# Side-chain substitutions in a nanobody against a carrier domain-containing protein

The target is a carrier domain-containing protein from Actinomycetes.

Target sequence: MTTPDPELVAVLRRHLPELAEDTPIAEDTPLAELGLDSMRAVDLLFDIEDTFGVVLPDEALRADTFTSPAGLRAALDRARSGVSG

Starting nanobody, numbered sequentially along the chain: QVQLVESGGGLVQAGDSLRLSCAASGRTRLIYAVAWFRQAPGKEREFVAAIRWSDGTTYYADSVRGRFTISKDNAKNTVNLRMNSLKSEDTAIYYCAAILIYVVDRIYDPDGYDYWGQGTQVTVSS

Predicted structure:
Amino acid sequence: MTTPDPELVAVLRRHLPELAEDTPIAEDTPLAELGLDSMRAVDLLFDIEDTFGVVLPDEALRADTFTSPAGLRAALDRARSGVSG
Amino acid sequence: QVQLVESGGGLVQAGDSLRLSCAASGRTRLIYAVAWFRQAPGKEREFVAAIRWSDGTTYYADSVRGRFTISKDNAKNTVNLRMNSLKSEDTAIYYCAAILIYVVDRIYDPDGYDYWGQGTQVTVSS
């Protein structure tokens, strides 16, 4: 099973309210440059888990996961290929 | 949804030692780093020391390096600050604070910390 990139992007935009709707989000753009901070990242984590029906394991909460969209997509892909995170 | 509770503050003499503890509860698996900050009357909150949860890397303000030691106890979800050779300028309210998820490095910046304890008073008299 695969998660469409548009669905993850939609979740990201909910937590980056100052980002224009039509501005593309590149896979390796630092999310901090788009307005993500630690508190928004906590909300983003829960939104991802609720939206995609997964639980990210402790290993996925390490430093690289929330620095860019690529990190988030990789962590989500791993969680979705397993039975639980 | 992390709660932090400081303990161990008190009144001591210059040259004494004191140990502060910060007990973390709630969603502690989300913690990226825990730090101690302090605030003296009429001054801004200043960074004292921090520890990164994943690998135990420690950070110290220049004013306390060599005198203070930060450590963590994974079994108890506590962070300790052992303060040696205390000076009157160490008098302050000491706050424990946590960053939950790493996005960008803000270890030294109090505005980067998401959750804060209530503080514990340390008073160093001569």
């Amino acid at each position: 099973m695969t998660t469409p990139d548009p669905e993850l992007v939609a979740v990201l935009r909910r937590h980056l309210p100052e980002l224009a709707e039509d501005t593309p989000i590149a896979e390796d753009t630092p999310l901090a440059e788009l307005g993500l901070d630690s508190m928004r990242a906590v909300d983003l984590l829960f939104d991802i888990e609720d939206t995609f029906g997964v639980v990210l394991p402790d290993e996925a909460l390490r430093a690289d996961t929330f620095t860019s969209p690529a990190g988030l997509r990789a962590a989500l892909d791993r969680a979705r290929s397993g039975v639980s995170g | 949804q992390v709660q932090l509770v400081e303990s161990g503050g008190g009144l001591v003499q210059a040259g004494d030692s004191l140990r502060l503890s910060c007990a973390a509860s709630g969603r502690t698996r989300l913690i990226y780093a825990v730090a101690w900050f302090r605030q003296a009357p009429g001054k801004e909150r200043e960074f004292v020391a921090a520890i990164r949860w994943s690998d135990g890397t420690t950070y110290y303000a220049d004013s306390v390096r060599g005198r203070f030691t930060i450590s963590k106890d994974n079994a108890k979800n506590t962070v300790n600050l052992r303060m040696n050779s205390l000076k009157s300028e160490d008098t302050a309210i000491y706050y424990c604070a946590a960053i939950l998820i790493y996005v960008v490095d803000r270890i030294y910046d109090p505005d980067g910390y998401d959750y804060w304890g209530q503080g514990t008073q340390v008073t160093v008299s001569s």

All structures and binding outcomes here are computed predictions, and none has been tested by experiment.

## 1. Tyr102His

Tyr102His makes predicted binding no different. In the binder's CDR3 loop, Tyr102 rests against target Thr67, whereas histidine only grazes target Ala63, Phe66 and Thr67. The smaller ring loosens this contact at no evident cost, suggesting that close packing here contributes little. The starting design remains the running best.

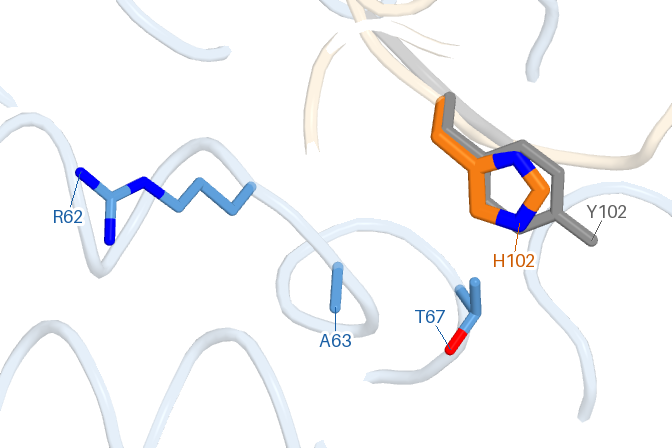
Tyr102His beside target Arg62, Ala63 and Thr67, with the old side chain in gray, the new one in orange and target residues in blue. Each close-up shows one of several predicted models, with close polar atoms joined by dashes; a bond that most other predictions lack is treated as absent in the text.

## 2. Arg27Ile

The binding prediction for Arg27Ile is no change. Arg27 in CDR1 lies against target Phe46, while the shorter isoleucine finds no lasting contact. Elsewhere, binder Ser54 gains packing with target Arg62, so the two changes may cancel, or both may be minor. The substitution is not kept.

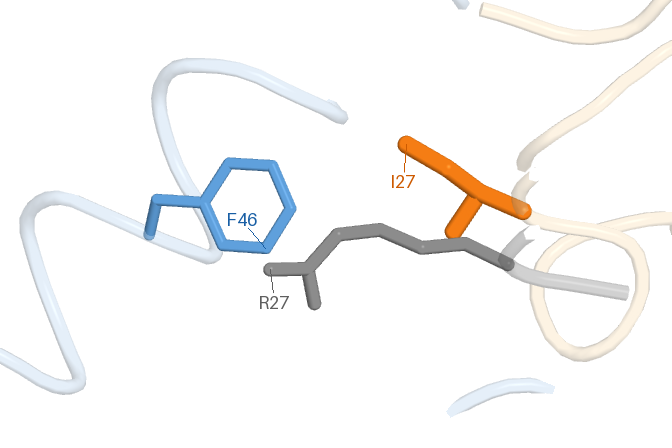
Arg27Ile beside target Phe46.

## 3. Ile101Met

Relative to the running best, Ile101Met reduces predicted binding. Ile101 in CDR3 makes a backbone hydrogen bond to target Ser38 and nestles among target Ala41, Val42, Leu45 and Phe66. The mutant cannot be placed reliably on the target. Since methionine is also hydrophobic, this patch probably selects for shape, preferring compact, branched isoleucine to a long, flexible chain.

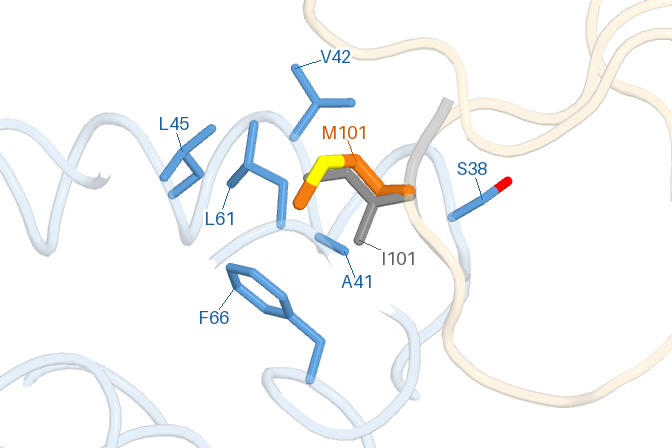
Ile101Met among target Ser38, Ala41, Val42, Leu45 and Phe66.

## 4. Arg29Trp + Leu100Ser

Bearing Arg29Trp + Leu100Ser, the binder is predicted to bind less strongly. Arg29 in CDR1 forms a salt bridge with target Asp58, and Leu100 in CDR3 covers target Val42 while its backbone bonds to target Ser38. Tryptophan lacks the charge and serine the nonpolar bulk. Either could explain why the mutant has no well-defined binding mode.

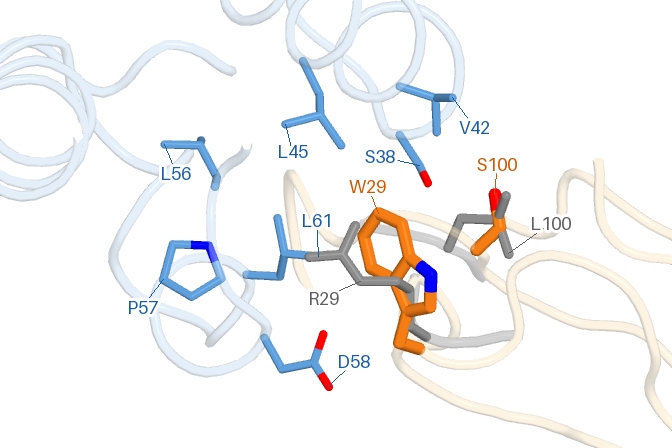
Arg29Trp + Leu100Ser overlaid on the earlier design's pose, near target Ser38, Val42 and Asp58.

## 5. Leu100Pro + Val104Pro

With Leu100Pro + Val104Pro introduced, predicted affinity falls. The original CDR3 residues meet target Ser38 and Val42 through Leu100, and target Ala32 through Val104; the mutant's placement is uncertain. Proline restricts the backbone and removes its amide hydrogen, so either substitution could distort a loop that binds partly through its main chain.

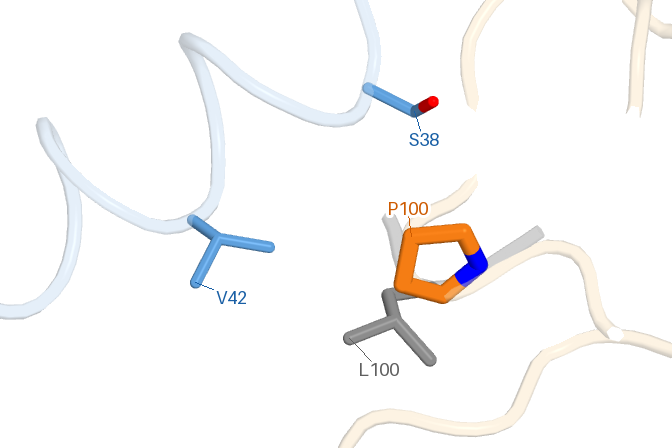
Leu100Pro beside target Ser38 and Val42.

## 6. Leu100Phe + Tyr102Trp

Leu100Phe + Tyr102Trp makes modelled binding weaker. Both substitutions enlarge CDR3 side chains that already touch the target, at Val42 and Thr67 respectively, and no dependable complex emerges. Crowding on either side of binder Ile101 is plausible, though neither substitution can be singled out.

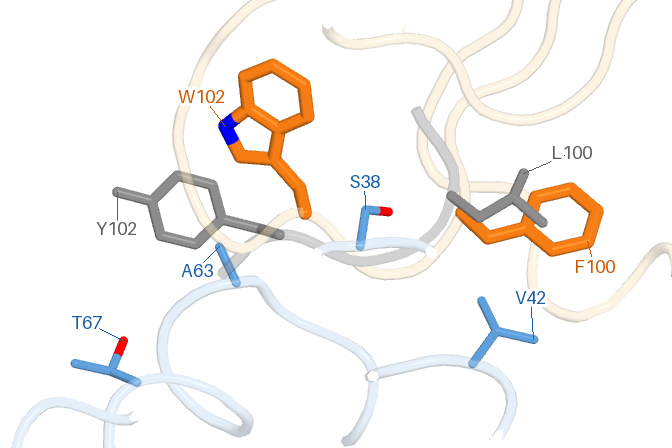
Leu100Phe + Tyr102Trp near target Ser38, Val42, Ala63 and Thr67.

## 7. Arg29Leu + Leu30Arg + Ile99Pro + Val104Phe

The binding prediction for Arg29Leu + Leu30Arg + Ile99Pro + Val104Phe is a loss. In CDR1, the positive charge moves from the partner of target Asp58 to position 30, which skims the target's hydrophobic Val42, Leu45, Phe46 and Leu61. CDR3 acquires a proline near target Ser38 and a large ring near target Ala32. Any of these could be harmful, and the mutant's contacts remain unresolved.

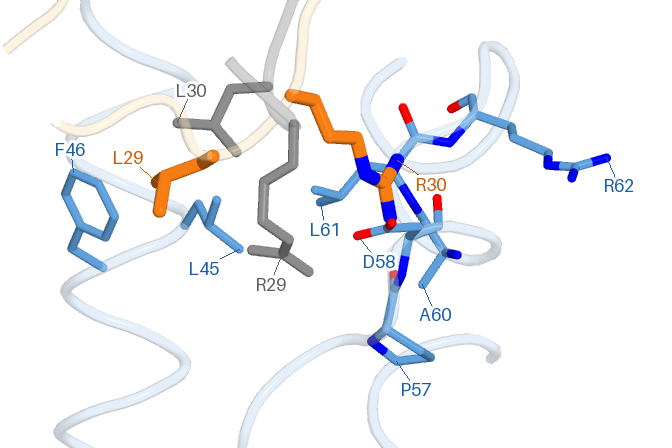
Arg29Leu + Leu30Arg overlaid on the earlier design's pose, near target Leu45, Phe46, Asp58 and Leu61.

## 8. Arg27Val + Ile101Val + Tyr102Gly + Val103Ile

The effect of Arg27Val + Ile101Val + Tyr102Gly + Val103Ile is to reduce predicted binding. The first three shorten side chains that meet target Phe46, the patch around target Val42, and target Thr67. The fourth enlarges binder Val103, which fits against target Ala32, Leu36 and Asp37. The mutant has no trustworthy orientation, perhaps because several packing defects accumulate.

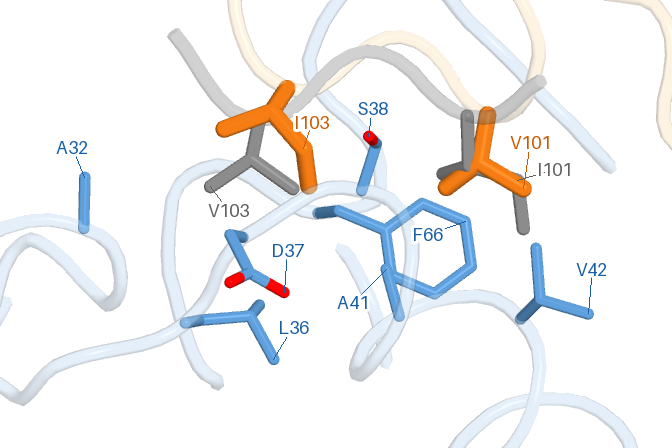
Ile101Val + Val103Ile among target Ala32, Leu36, Asp37, Val42 and Phe66.

## 9. Ile99Leu + Ile101Arg

Bearing Ile99Leu + Ile101Arg, the binder is expected to hold the target less tightly. Binder Ile99 only brushes target Ser38, whereas Ile101 fills the hydrophobic patch. Burying a charged arginine there is the likelier problem, but the substitutions are not separated and the new contacts cannot be assigned.

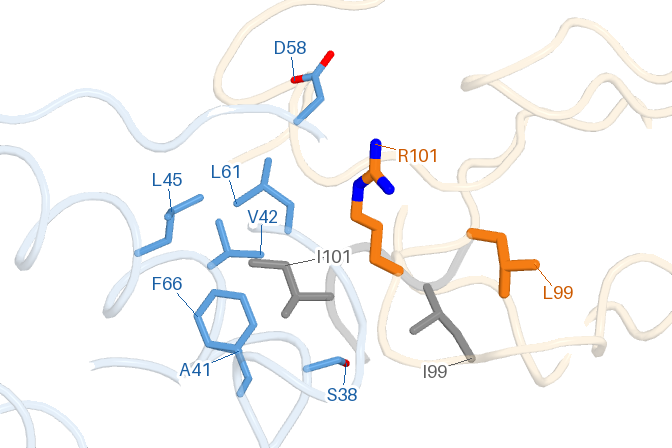
Ile99Leu + Ile101Arg near target Ser38, Val42, Leu45 and Phe66.

## 10. Arg29Tyr + Leu30Ile

With Arg29Tyr + Leu30Ile introduced, computed affinity drops. Tyrosine cannot reproduce the salt bridge to target Asp58, and isoleucine moves the branch point of a side chain lying near target Phe46. No reliable pose results. Every mutant lacking binder Arg29 has so far fared worse, although each also carries another substitution.

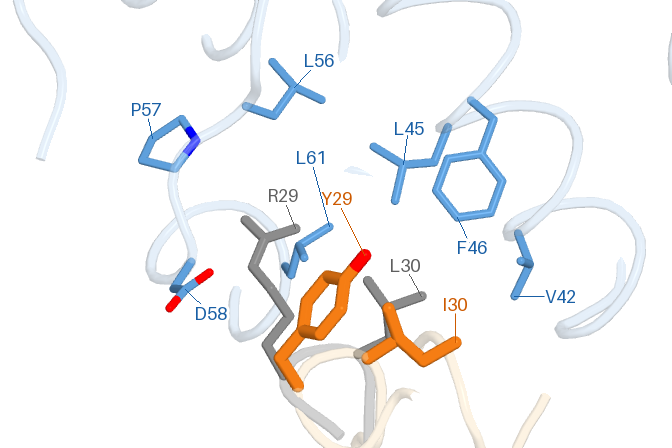
Arg29Tyr + Leu30Ile near target Val42, Phe46, Asp58 and Leu61.

## 11. Arg29Ile + Leu30Met + Val103Phe + Asp114His

Arg29Ile + Leu30Met + Val103Phe + Asp114His makes predicted binding weaker. Asp114 in CDR3 hydrogen-bonds to target Ser38 and lies against target Met39. This mutant replaces that carboxylate, removes the CDR1 salt bridge, reshapes position 30 and puts a ring where valine meets target Leu36. With its placement uncertain, the cause cannot be narrowed further. The starting design is still the running best.

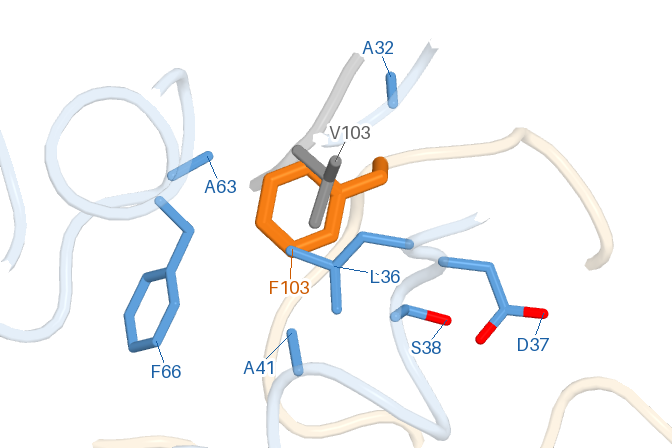
Val103Phe among target Ala32, Leu36, Asp37 and Phe66.

## 12. Tyr32Trp

The binding prediction for Tyr32Trp is a gain. Tyr32 in CDR1 has no persistent target contact, but the larger tryptophan just reaches target Arg62, against which binder Ser54 now also packs. An indole ring is a favorable neighbor for arginine and may help organize this edge of the interface. The Ser54 contact also appeared with Arg27Ile without net benefit, so it may not suffice alone. This mutant becomes the running best.

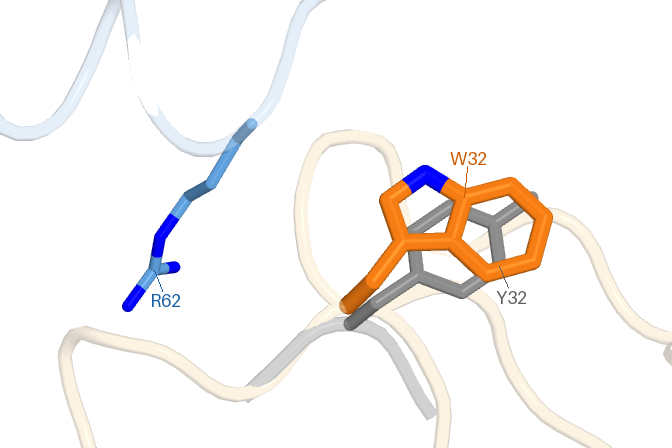
Tyr32Trp beside target Arg62.

## 13. Gly56Asp

Relative to the running best, Gly56Asp does essentially nothing to predicted binding. Neither residue at this CDR2 position makes a stable target contact, which probably explains why the added charge is tolerated. Glycine is retained.

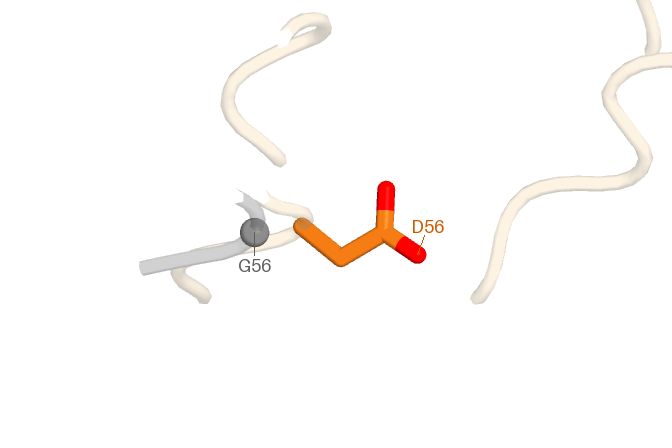
Gly56Asp, with no target residue close enough to be drawn.

## 14. Arg27Tyr + Leu100Ala + Pro110Glu + Asp111Gly

Bearing Arg27Tyr + Leu100Ala + Pro110Glu + Asp111Gly, the binder is predicted to bind more strongly. Binder Tyr27 preserves the contact with target Phe46, now between aromatic rings. Binder Ala100 only grazes target Ser38 and Val42, where leucine had a backbone hydrogen bond and closer packing. Positions 110 and 111 of CDR3 make no steady contact before or after.

The contacts do not readily explain the gain, though aromatic pairing or altered loop flexibility may contribute. All four substitutions are carried forward.

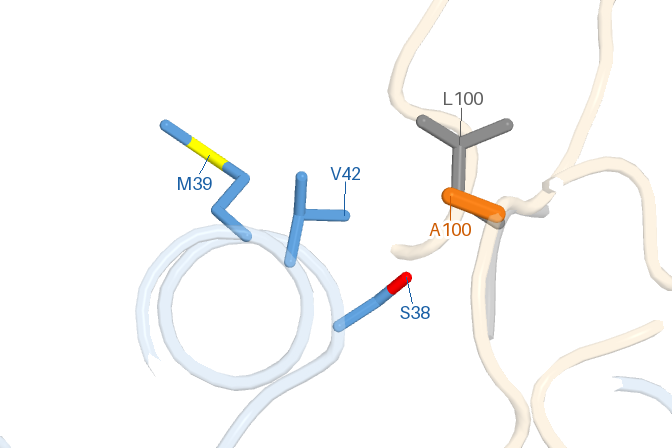
Leu100Ala beside target Ser38, Met39 and Val42.

## 15. Val103Leu + Asp114Gln

With Val103Leu + Asp114Gln introduced, predicted affinity falls sharply. The mutant no longer docks convincingly. Leucine may be too long for the site formed by target Ala32, Leu36 and Asp37. Glutamine removes a negative charge beside target Ser38 and Met39, at the start of a helix, where exposed backbone amides generally favor a carboxylate. Either mismatch could be responsible.

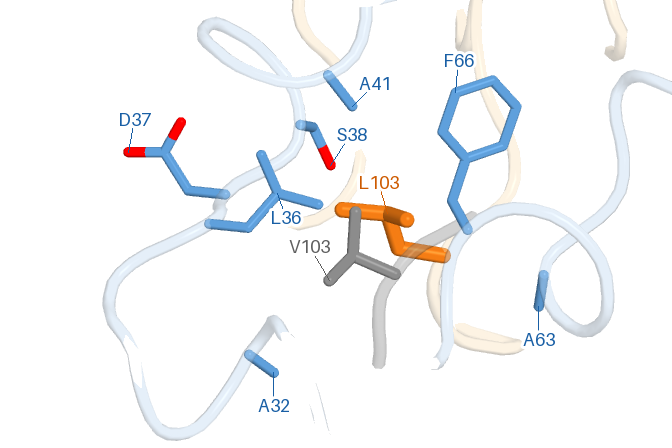
Val103Leu among target Ala32, Leu36, Asp37 and Phe66.

## 16. Val104Asp + Tyr115Leu

Val104Asp + Tyr115Leu makes predicted binding much stronger. Local contacts in CDR3 hardly change: Asp104 meets target Ala32 as valine did, and position 115 still has no steady partner. New packing appears elsewhere, with binder Arg29, Leu30 and Asp114 settling against target Asp58, Phe46 and Ser38 respectively. This suggests that the whole binder seats more closely, although which substitution causes it is unknown. Both enter the running best.

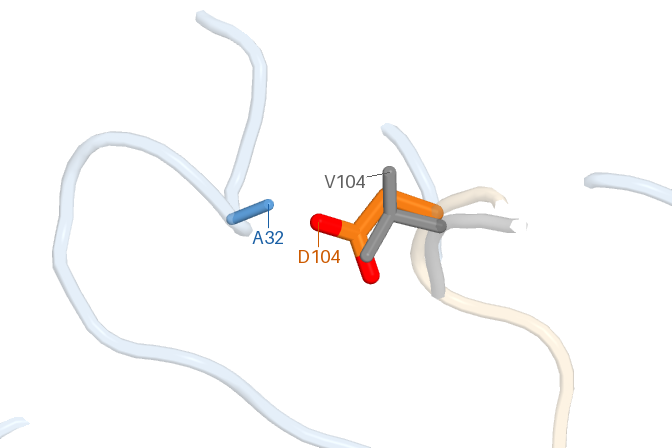
Val104Asp beside target Ala32.

## 17. Leu30Val

The binding prediction for Leu30Val is a large loss. Leucine reaches target Phe46, whereas the shorter valine meets target Val42 instead, and neighboring binder Arg29 loses its packing against target Asp58. This isolated substitution suggests that leucine's length and shape help position the adjoining stretch of CDR1. Leu30 stays.

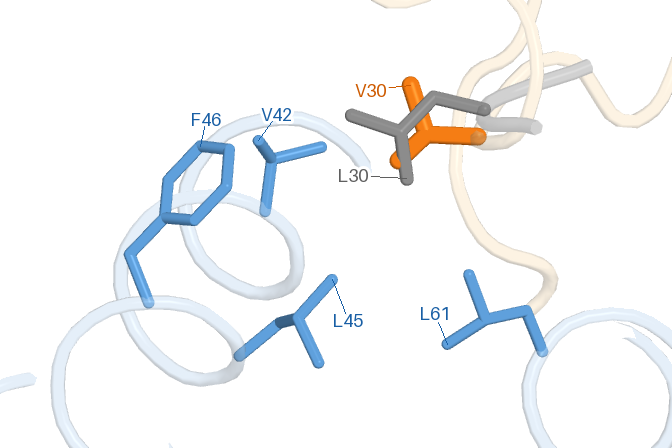
Leu30Val among target Val42, Leu45, Phe46 and Leu61.

## 18. Tyr27Arg + Ile99Asp + Ala100Pro + Leu115Tyr

Relative to the running best, Tyr27Arg + Ile99Asp + Ala100Pro + Leu115Tyr greatly reduces predicted binding. Binder Arg27 still meets target Phe46, Asp99 grazes target Ser38 as isoleucine did, and Tyr115 brushes target Met39. In the running best, binder Ala100 makes a backbone hydrogen bond to target Ser38. Proline packs against target Ser38 and Val42 but loses this bond, and the one from binder Ile101 also disappears.

Binder Arg29 and Leu30 lose packing too, and new contacts from binder Thr28 and Trp53 to target Arg62 do not compensate. A proline-induced backbone change is a plausible cause, though it is not isolated. None of the substitutions is kept.

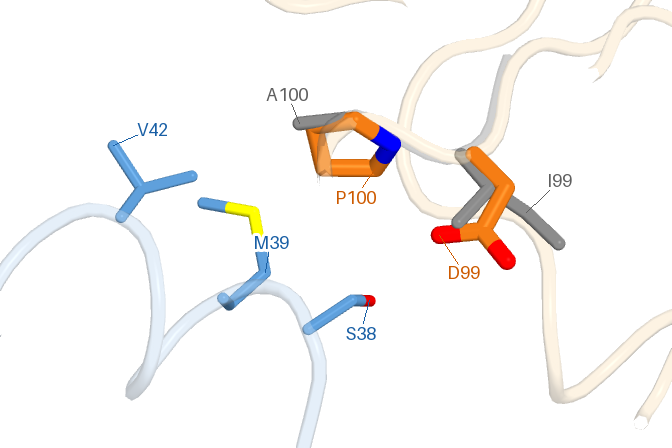
Ile99Asp + Ala100Pro beside target Ser38, Met39 and Val42.

## 19. Trp32Gln + Val103Gln

With Trp32Gln + Val103Gln introduced, modelled affinity falls steeply. In the running best, Trp32 lies against target Arg62 and hydrogen-bonds to its backbone, while Val103 fits against target Ala32, Leu36 and Asp37. Flexible, polar glutamine probably replaces these packing surfaces poorly, but the mutant cannot be positioned with confidence and the two effects are not separated.

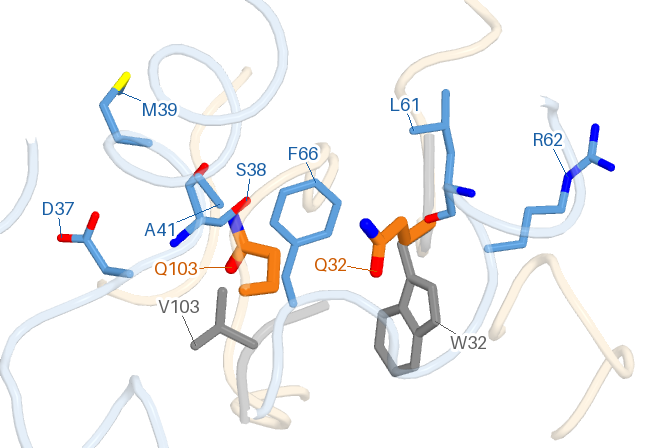
Trp32Gln + Val103Gln overlaid on the earlier design's pose, near target Asp37, Ser38, Arg62 and Phe66.

## The resulting design and the target's preferences

The best design overall is mutant 16, which carries Arg27Tyr + Tyr32Trp + Leu100Ala + Val104Asp + Pro110Glu + Asp111Gly + Tyr115Leu. It is predicted to bind far better than the starting nanobody, with moderate confidence in the modelled interface.

Final sequence: QVQLVESGGGLVQAGDSLRLSCAASGYTRLIWAVAWFRQAPGKEREFVAAIRWSDGTTYYADSVRGRFTISKDNAKNTVNLRMNSLKSEDTAIYYCAAIAIYVDDRIYDEGGYDLWGQGTQVTVSS

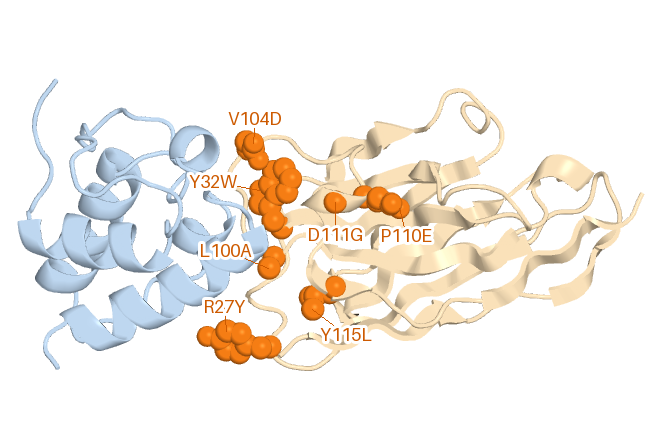
The final complex, with the target in pale blue, the binder in pale orange and side chains that differ from the start as orange spheres.

In CDR3, the predictions favor compact, branched hydrophobic residues: Ile101 against target Ala41, Val42, Leu45 and Phe66, and Val103 against target Ala32, Leu36 and Asp37. Target Ser38 is the polar anchor, bonded by the binder backbone at positions 100 and 101 and by Asp114, which also bonds to the backbone of target Met39. Alanine suffices at binder position 100, histidine is tolerated at 102, and aspartate is accommodated at 104.

In CDR1, they favor a positive Arg29 opposite target Asp58, leucine at 30 reaching target Phe46 alongside Tyr27, and tryptophan at 32 against target Arg62.

The predictions argue most directly against methionine at binder position 101 and valine at 30, each tested alone. Combined substitutions also caution against proline at 100, a charge at 101, larger or polar side chains at 103, and removal of Arg29 or Asp114. Binder positions without target contacts still merit exploration, since two of the predicted gains include substitutions there.